A methionine, set in a helix among other nonpolar side chains, was the landmark of this site on a Mur ligase family protein from Microbacterium lacticum. The binder was a nanobody (VHH). All structures here were generated by modelling, and the effects on binding were predicted from them rather than measured.

Target sequence: ADEVGAPSPHASVCLNLADDHLQWHGSARAYRDAKAVVYRNTRVACVYNKADIATRQMVEEADVVEGCRAIGFDLGVPGPSDLGIVDGILVDRAFVEDRHRSALELTTLDELASVGLAAPHMVANILAASALARSLDVSPGA

Starting nanobody: QVQLVESGGGLVQAGGSLRLSCAASGSIFLDIIIGWYRQAPGKQRELVAAIFAAILTDYADSVKGRFTLSRDNAKNTVYLQMNSLKPEDTAVYYCNVWDNRFYWGQGTQVTVSS

Folding the sequences together gives this model.
């Protein structure tokens, strides 16, 4: 989008749609639409949770700056634009130079367990945070 | 090698506030995981708050709304602001930091009197 003065974040994420959305006005669609605004005008990376199809749909529908990438994460094996887990190792396959052949190791489930961060939602948060942090090394238009 | 020093603990009455600091030697980058843990006498160490890549924070349910985790990258320091303290918050508080492995501080005692 070419809107002058509109917010245009470097990267954005919606971690999930919580089941407490009914407290918001009794409409799942209205709650979803409000959360989807986080992706508007994003320049580099829209980070979404692959386990939550609504966040994938939000990214697919988002009005973003041309060249913005959709970056997925979940607890499964990552594809070329994803972060995920291989054999107990958290990996970044989205922000590496040859993402069809390689991945960057972030940490392990065993290491996270040693500090009490191995619960599934914590691991998902770590992957999301890693995607955001890794996107900071990417210039727009690359 | 990272060395961590916690400070800011002490004795406070219920309803009071304390601000804990965790000062790190060496460089800490945006990719790190920083956490605060506590261990009360006779209990297992538990996670209180964590910040992931300086962006995402997560808090234990028992402290949500009362504790705030923040960091000052220029001072290489992480803070835990603890408000509305309760006697059950009494514990030794530890910080840890991920930099290729987890590093722990030696802990600072927080005591909340009724």
């Amino acid at each position: 989008a070419d809107e002058v003065g509109a917010p245009s974040p470097h990267a954005s994420v919606c971690l999930n749609l919580a089941d407490d959305h009914l407290q918001w006005h009794g409409s799942a669609r209205a709650y979803r639409d409000a959360k989807a605004v986080v992706y508007r005008n994003t320049r580099v990376a829209c980070v979404y949770n692959k386990a939550d199809i609504a966040t994938r749909q939000m990214v697919e529908e988002a009005d973003v700056v041309e060249g913005c990438r959709a970056i997925g994460f979940d607890l499964g094996v990552p594809g070329p634009s994803d972060l995920g887990i291989v054999d107990g190792i958290l990996v970044d396959r989205a922000f590496v130079e040859d993402r069809h052949r390689s991945a960057l190791e972030l940490t392990t489930l065993d290491e996270l367990a040693s500090v009490g961060l191995a619960a599934p939602h914590m691991v998902a948060n770590i992957l999301a945070a890693s995607a955001l942090a890794r996107s900071l090394d990417v210039s727009p238009g690359a | 090698q990272v060395q961590l020093v916690e400070s800011g603990g002490g004795l406070v009455q219920a309803g009071g506030s304390l601000r804990l600091s965790c000062a790190a030697s060496g460089s800490i980058f945006l990719d790190i995981i920083i956490g605060w843990y506590r261990q009360a006498p006779g209990k297992q160490r538990e996670l209180v708050a964590a910040i992931f890549a300086a962006i995402l924070t997560d808090y234990a349910d028992s402290v949500k709304g009362r504790f705030t985790l923040s960091r000052d990258n220029a001072k290489n320091t992480v803070y835990l602001q603890m408000n509305s303290l309760k006697p059950e918050d009494t514990a030794v508080y530890y910080c840890n930091v991920w930099d290729n492995r987890f590093y722990w501080g030696q802990g600072t005692q927080v005591t909340v009197s009724s």

Numbering runs sequentially along each chain, with no antibody scheme. In the starting model, that methionine, Met122, lay against Phe52 and Asp58 of the binder's CDR2. The binder's Ile33 and Phe52 touched target Ile126, while its Tyr37, Phe102 and Trp104 gathered around target Val115. A script chose the substitutions and made each variant from the best design so far.

## Variant 1: F102T

The F102T form of the binder was predicted to grip the target less tightly, and it was dropped. Phe102, in CDR3, had rested against Glu111, Leu112 and Val115 on a target helix. Threonine is small and polar, and probably could not cover that surface as the ring had. No reliable pose emerged to confirm this.

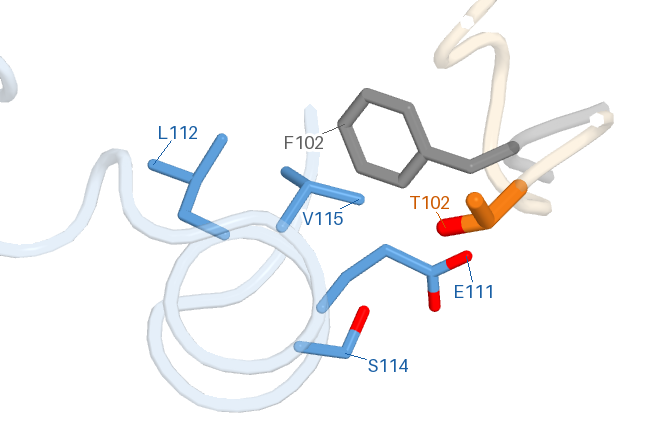
F102T laid onto the earlier pose, with the old side chain gray, the new one orange, and target Glu111, Leu112, Ser114 and Val115 blue. In every panel, a dashed line is a polar contact in that particular model; the text counts only contacts that most of the models share.

## Variant 2: A53P

A53P left the nanobody a weaker predicted binder, so alanine stayed. This CDR2 residue had sat against target Ala129. Proline restricts the backbone and removes its amide hydrogen, which may have distorted the loop, though the variant could not be placed with confidence.

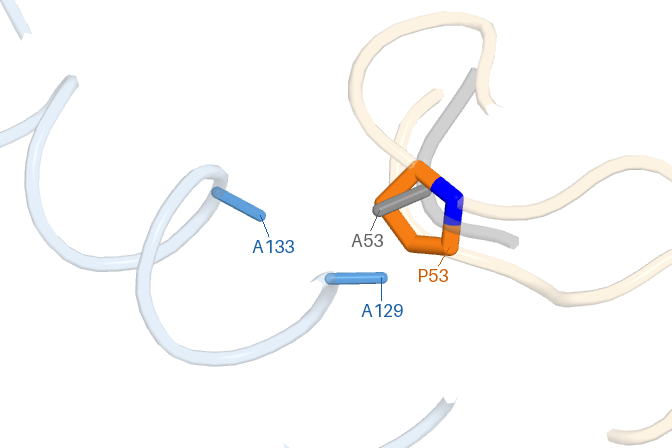
A53P laid onto the earlier pose, beside target Ala129 and Ala133.

## Variant 3: L56I and F102Y

Had L56I and F102Y gone ahead, predicted binding would have fallen below that of the starting design, so neither was kept. Leu56 in CDR2 had touched target Leu15, and Phe102 had covered target Glu111, Leu112 and Val115. Isoleucine branches closer to the backbone, while tyrosine adds a hydroxyl that is costly to bury without a partner. Either could have been responsible, and the pose was uncertain.

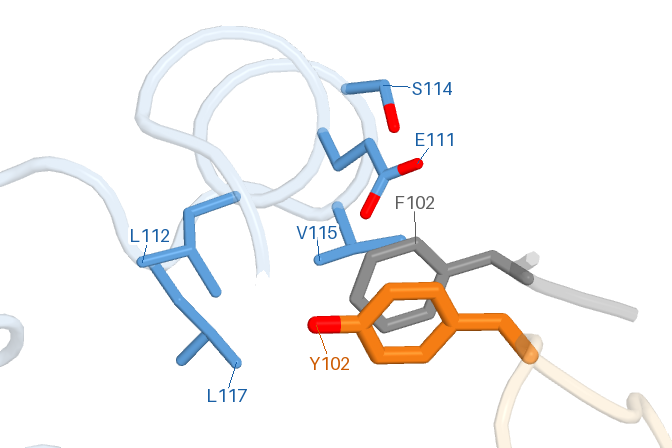
F102Y near target Glu111, Leu112, Val115 and Leu117.

## Variant 4: L56I and R101W

What L56I and R101W did, basically, was reduce predicted binding, and both were discarded. Arg101 in CDR3 had only grazed target Glu111, but tryptophan removed a positive charge near that acid and added bulk. There was no dependable pose to inspect. L56I had now appeared in two losing pairs, which made it suspect without isolating its effect.

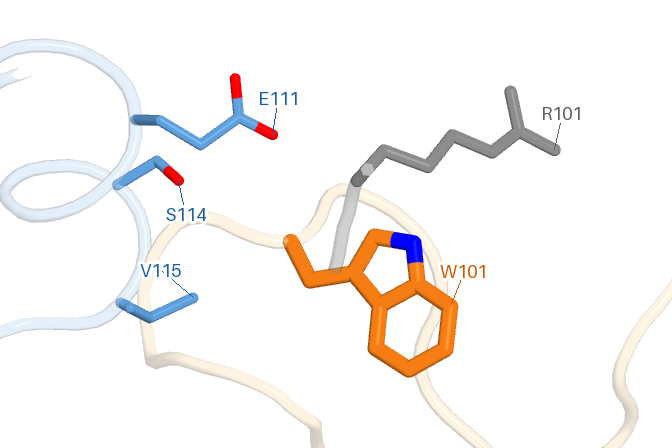
R101W laid onto the earlier pose, near target Glu111, Ser114 and Val115.

## Variant 5: D58Y

The binder was altered by D58Y, and its predicted grip tightened, making this the best design so far. Asp58 had touched only target Met122, whereas Tyr58 also reached target His21 and Leu22. An aromatic ring plausibly suited this largely nonpolar patch better than a short carboxylate did.

The pose shifted too. Binder Ile55 settled against target Trp24 and formed a backbone-to-backbone hydrogen bond with target His25, and binder Leu56 met target Leu22. Framework Leu47 lost target Leu117, but CDR2 now lay along a target strand.

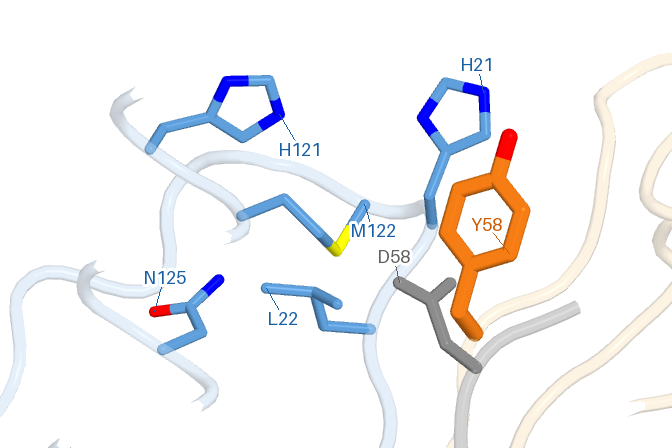
D58Y with target His21, Leu22, His121, Met122 and Asn125.

## Variant 6: Y59H

The Y59H form was predicted to hold the target about as tightly, and Tyr59 was retained. Histidine gave up this CDR2 residue's packing against target Gln23 but preserved its main-chain hydrogen bond with target His21. That bond needs no particular side chain, which may explain the tolerance.

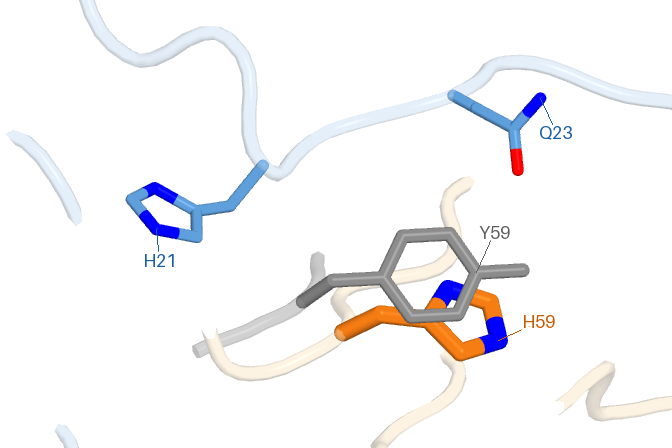
Y59H beside target His21 and Gln23.

## Variant 7: I55V and W98H

I55V and W98H left the nanobody a stronger predicted binder, and both were carried forward. In CDR2, Val55 kept isoleucine's contacts with target Trp24 and Leu132 and its backbone bond to target His25, and added target Ala129.

In CDR3, Trp98 had lain against target Leu106, Thr107 and Glu111 and bonded to the Leu106 backbone. The smaller His98 touched only Thr107, hydrogen-bonding to it, while the backbone of binder Phe102 gained a bond to target Glu111. Smaller side chains may have seated the loops better, but the credit could not be divided.

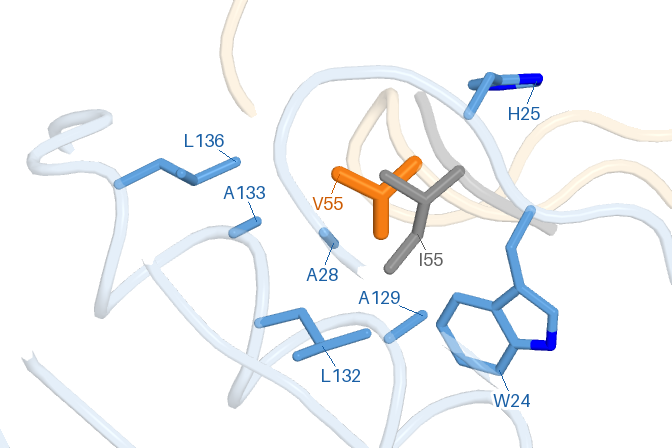
I55V among target Trp24, His25, Ala129, Leu132 and Ala133.

## Variant 8: V55R

Had V55R been adopted, predicted binding would have dropped far below that of the best design so far. Val55 had occupied a nonpolar niche formed by target Trp24, Ala129 and Leu132. A long, charged arginine probably could neither fit nor stay solvated there, although no trustworthy pose was found.

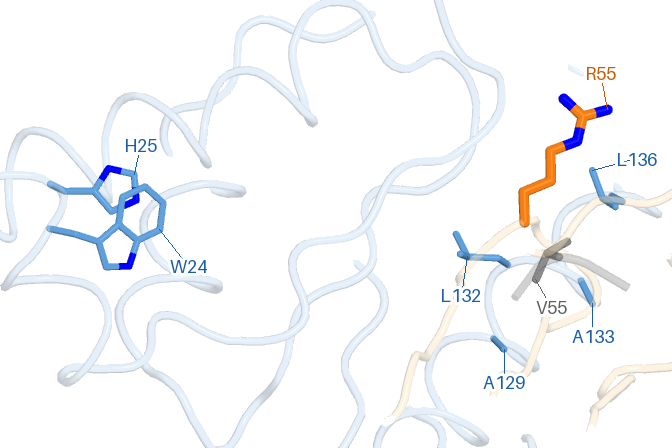
V55R with target Trp24, His25, Ala129 and Leu132.

## Variant 9: V55L

What V55L did was reduce computed binding, so valine stayed. Leu55 touched target Leu132 and Ala133 but lost Trp24, Ala129 and the backbone bond to His25. Binder Thr57 and Tyr59 also lost their backbone bonds to target Gln23 and His21. Binder Tyr58 left target Leu22, while Leu56 picked up target Leu15.

Being hydrophobic was evidently not enough. Valine and isoleucine both branch at the beta carbon and favor an extended backbone, which may be why they supported the strand pairing and leucine did not.

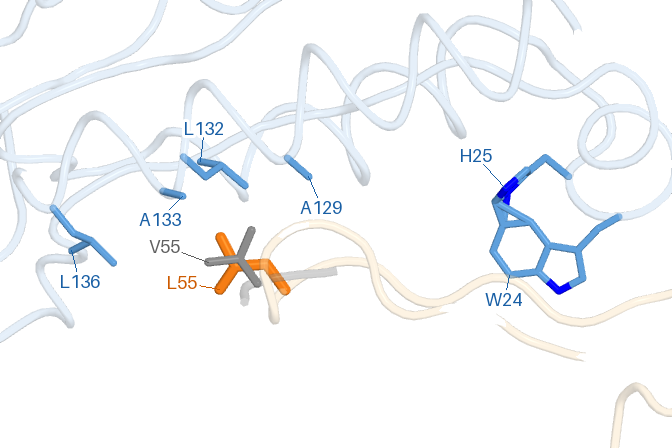
V55L with target Trp24, His25, Leu132 and Ala133.

## Variant 10: I32L

With I32L, the binder's modelled grip tightened, and the substitution was kept. Ile32 in CDR1 had made no consistent contact, but Leu32 reached target Leu106 and Thr107. Neighboring binder Ile33 moved from target Ile126 to Leu117. Leucine carries its branch farther from the backbone, which presumably brought its methyl groups within reach of that strand.

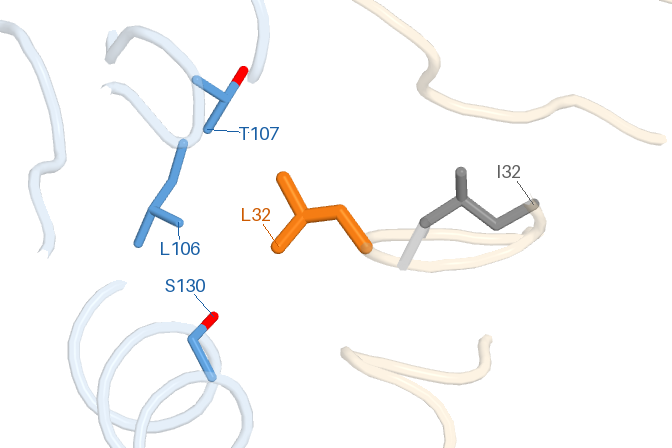
I32L near target Leu106, Thr107 and Ser130.

## Variant 11: A54G and Y58D

The form carrying A54G and Y58D was predicted to grip far less tightly and was rejected. In CDR2, Ala54 had only brushed target His25, while Tyr58 had covered target His21, Leu22 and Met122. Restoring aspartate undid an earlier gain, and glycine may have loosened the loop as well. The model gave no settled pose.

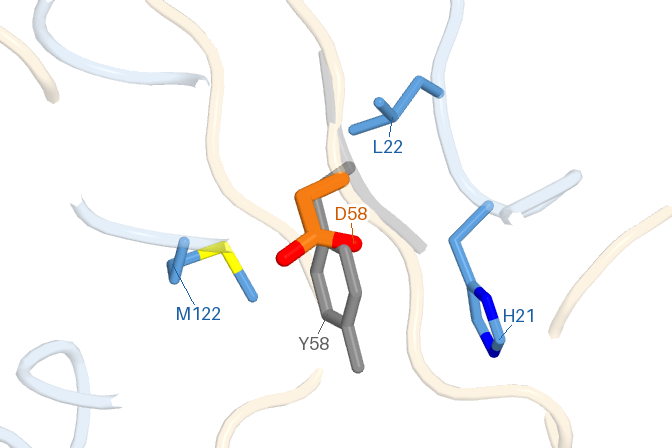
Y58D laid onto the earlier pose, with target His21, Leu22 and Met122.

## Variant 12: Y59F

Y59F left the nanobody about as good a predicted binder and was not taken up. The backbone bond to target His21 survived the loss of the hydroxyl. Tyrosine, histidine and phenylalanine had performed similarly, suggesting that this position worked mainly through its backbone.

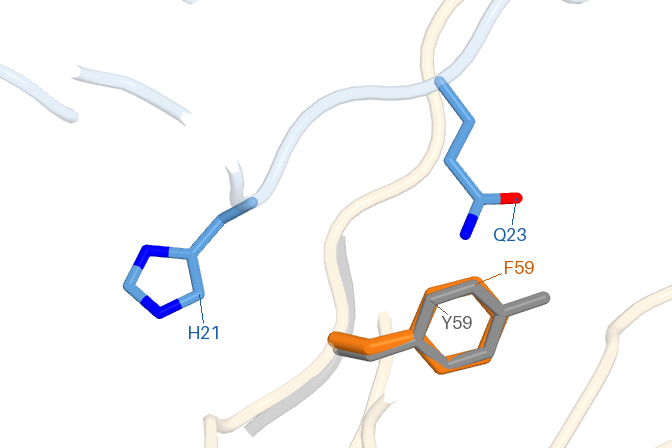
Y59F beside target His21 and Gln23.

## Variant 13: L56D and N96G

Had L56D and N96G gone ahead, the result would have been a far weaker predicted binder than the best design so far. Leu56 had by then nestled among target Leu22, Trp24, Asn125 and Ala129, whereas Asp56 touched only target Leu15. In CDR3, Asn96 had skimmed target Val115, and Gly96 made no lasting contact.

The pose moved, costing binder Leu32 its contacts and returning Ile33 from target Leu117 to Ile126, although binder Phe52 gained target Asn125 and Val55 gained target Leu15. A charge in a mostly nonpolar pocket seemed the likelier cause, but the glycine could have contributed.

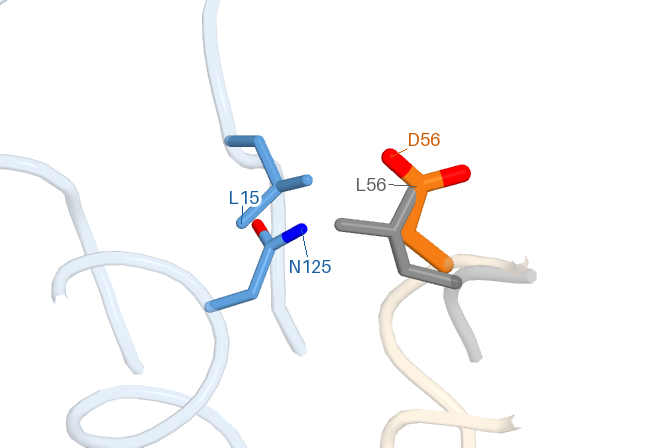
L56D with the old binder laid onto the new pose, near target Leu15 and Asn125.

## Variant 14: F29S and L30S

What F29S and L30S did, basically, was boost predicted binding, and both were retained. Neither CDR1 position made steady contact with the target, before or after small polar serines replaced the hydrophobic residues. Binder Phe52 gained target Asn125, so the effect may have been indirect, but the contacts did not really explain it.

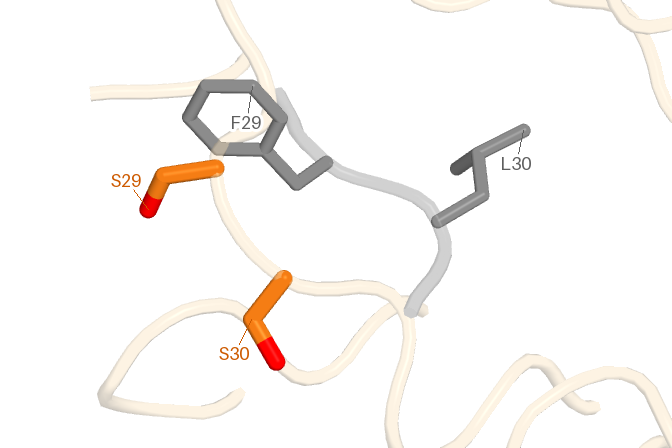
F29S and L30S, with no target residue close enough to be drawn.

## Variant 15: R101Y

The binder was altered by R101Y, and its predicted grip loosened greatly, so arginine stayed. The variant had no convincing pose, and Arg101's glancing contact with target Glu111 hardly accounted for so large a loss. Longer-range charge attraction or CDR3 shape might have mattered, either of which would also fit the earlier loss involving tryptophan.

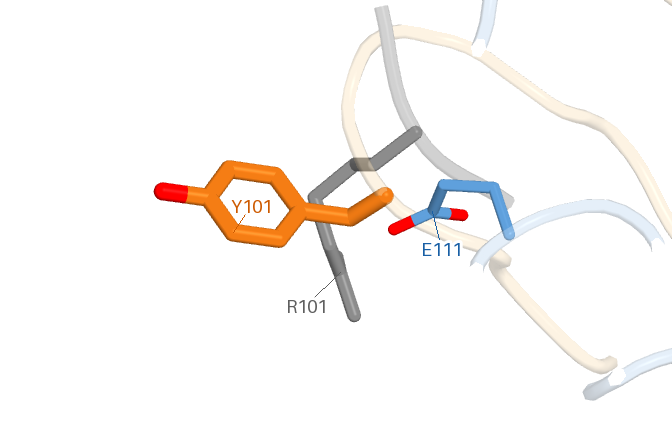
R101Y laid onto the earlier pose, near target Glu111.

## Variant 16: F102L

The F102L form was computed to hold the target far less tightly and was set aside. Leu102 kept target Val115 but lost the packing against Glu111 and Leu112, along with the backbone bond to Glu111. Binder Leu32 also lost target Leu106, though Leu47 regained target Leu117. Together with the threonine result, this suggested that the helix needed a broad ring, while tyrosine had been tried only in a losing pair.

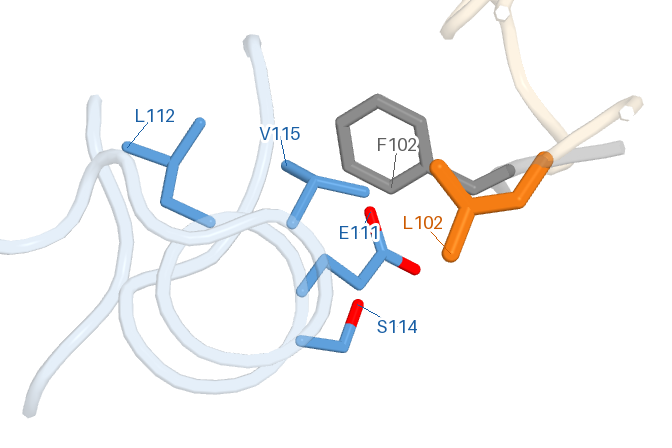
F102L against target Glu111, Leu112, Ser114 and Val115.

## Variant 17: F52I and Y58M

F52I and Y58M left a far weaker predicted binder, and neither was kept. Phe52 had spanned target Leu117, Met122, Asn125 and Ile126, but Ile52 reached only Ile126 and Ala129. Met58 held target Met122 but lost Leu22, as did binder Leu56 in the shifted pose. Aliphatic chains apparently could not replace both rings around the target's methionine, though their separate costs were unknown.

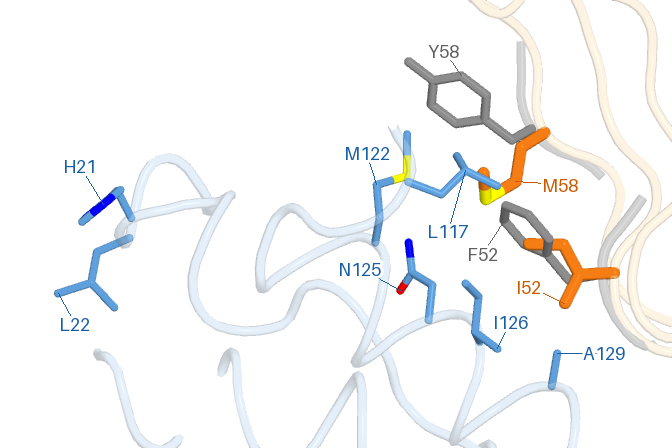
F52I and Y58M with target Leu22, Leu117, Met122, Asn125, Ile126 and Ala129.

## Variant 18: L32E and Y58K

Accepting L32E and Y58K would have meant far poorer predicted binding, so the best design so far stood. Leu32 had lain against target Leu106 and Thr107, and Tyr58 against target Leu22 and Met122. Both substitutions put charges where nonpolar packing had been, a likely penalty, though no firm pose was obtained.

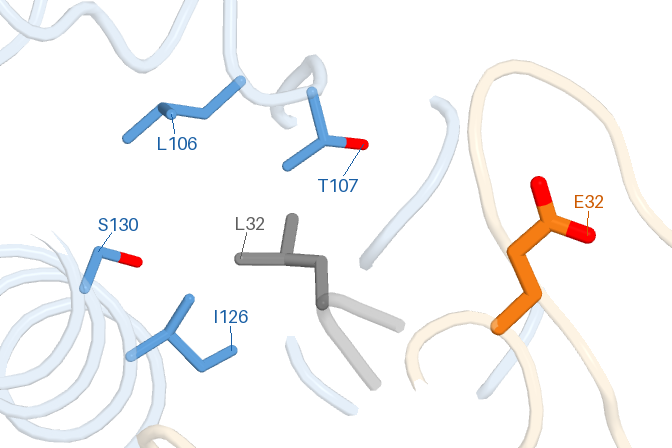
L32E laid onto the earlier pose, near target Leu106, Thr107, Ile126 and Ser130.

## The final design and what the target favored

The best design overall was variant 14, carrying F29S, L30S, I32L, I55V, D58Y and W98H. It was predicted to bind far better than the starting nanobody, with moderate confidence in the modelled interface.

Final sequence: QVQLVESGGGLVQAGGSLRLSCAASGSISSDLIIGWYRQAPGKQRELVAAIFAAVLTYYADSVKGRFTLSRDNAKNTVYLQMNSLKPEDTAVYYCNVHDNRFYWGQGTQVTVSS

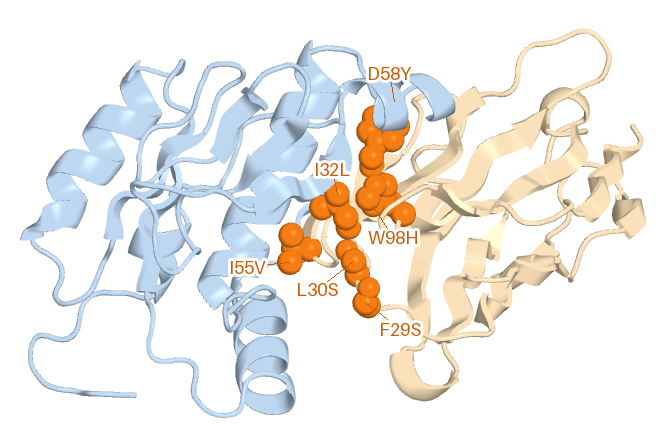
The whole final complex, with the target pale blue, the binder pale orange and the side chains that differ from the start as orange spheres.

The predictions favored a CDR2 that paired its backbone with the target strand around Gln23 and filled the nonpolar surface beside it. That meant aromatic rings at binder positions 52 and 58 around target Met122, alanine at 53, a compact beta-branched residue at 55, and leucine at 56. Position 59 accepted each ring tried. Framework Asp61 and Lys64 added hydrogen bonds to target His21 and the Asp20 backbone, though neither was varied.

Across the site, the models preferred binder Leu32 against target Leu106 and Thr107, Arg101 near target Glu111, and Phe102 on the helix bearing target Val115, alongside framework Tyr37 and Trp104. His98 and the serines at 29 and 30 were favored only as parts of pairs.

The predictions argued against charges at binder positions 32, 55, 56 and 58, with the cleanest evidence at 55 and 58. They also disfavored proline at 53, leucine at 55, aromatics at 101 and smaller side chains at 102. Shape appeared to matter as much as hydrophobicity, since leucine improved predicted binding at position 32 and weakened it at 55 and 102.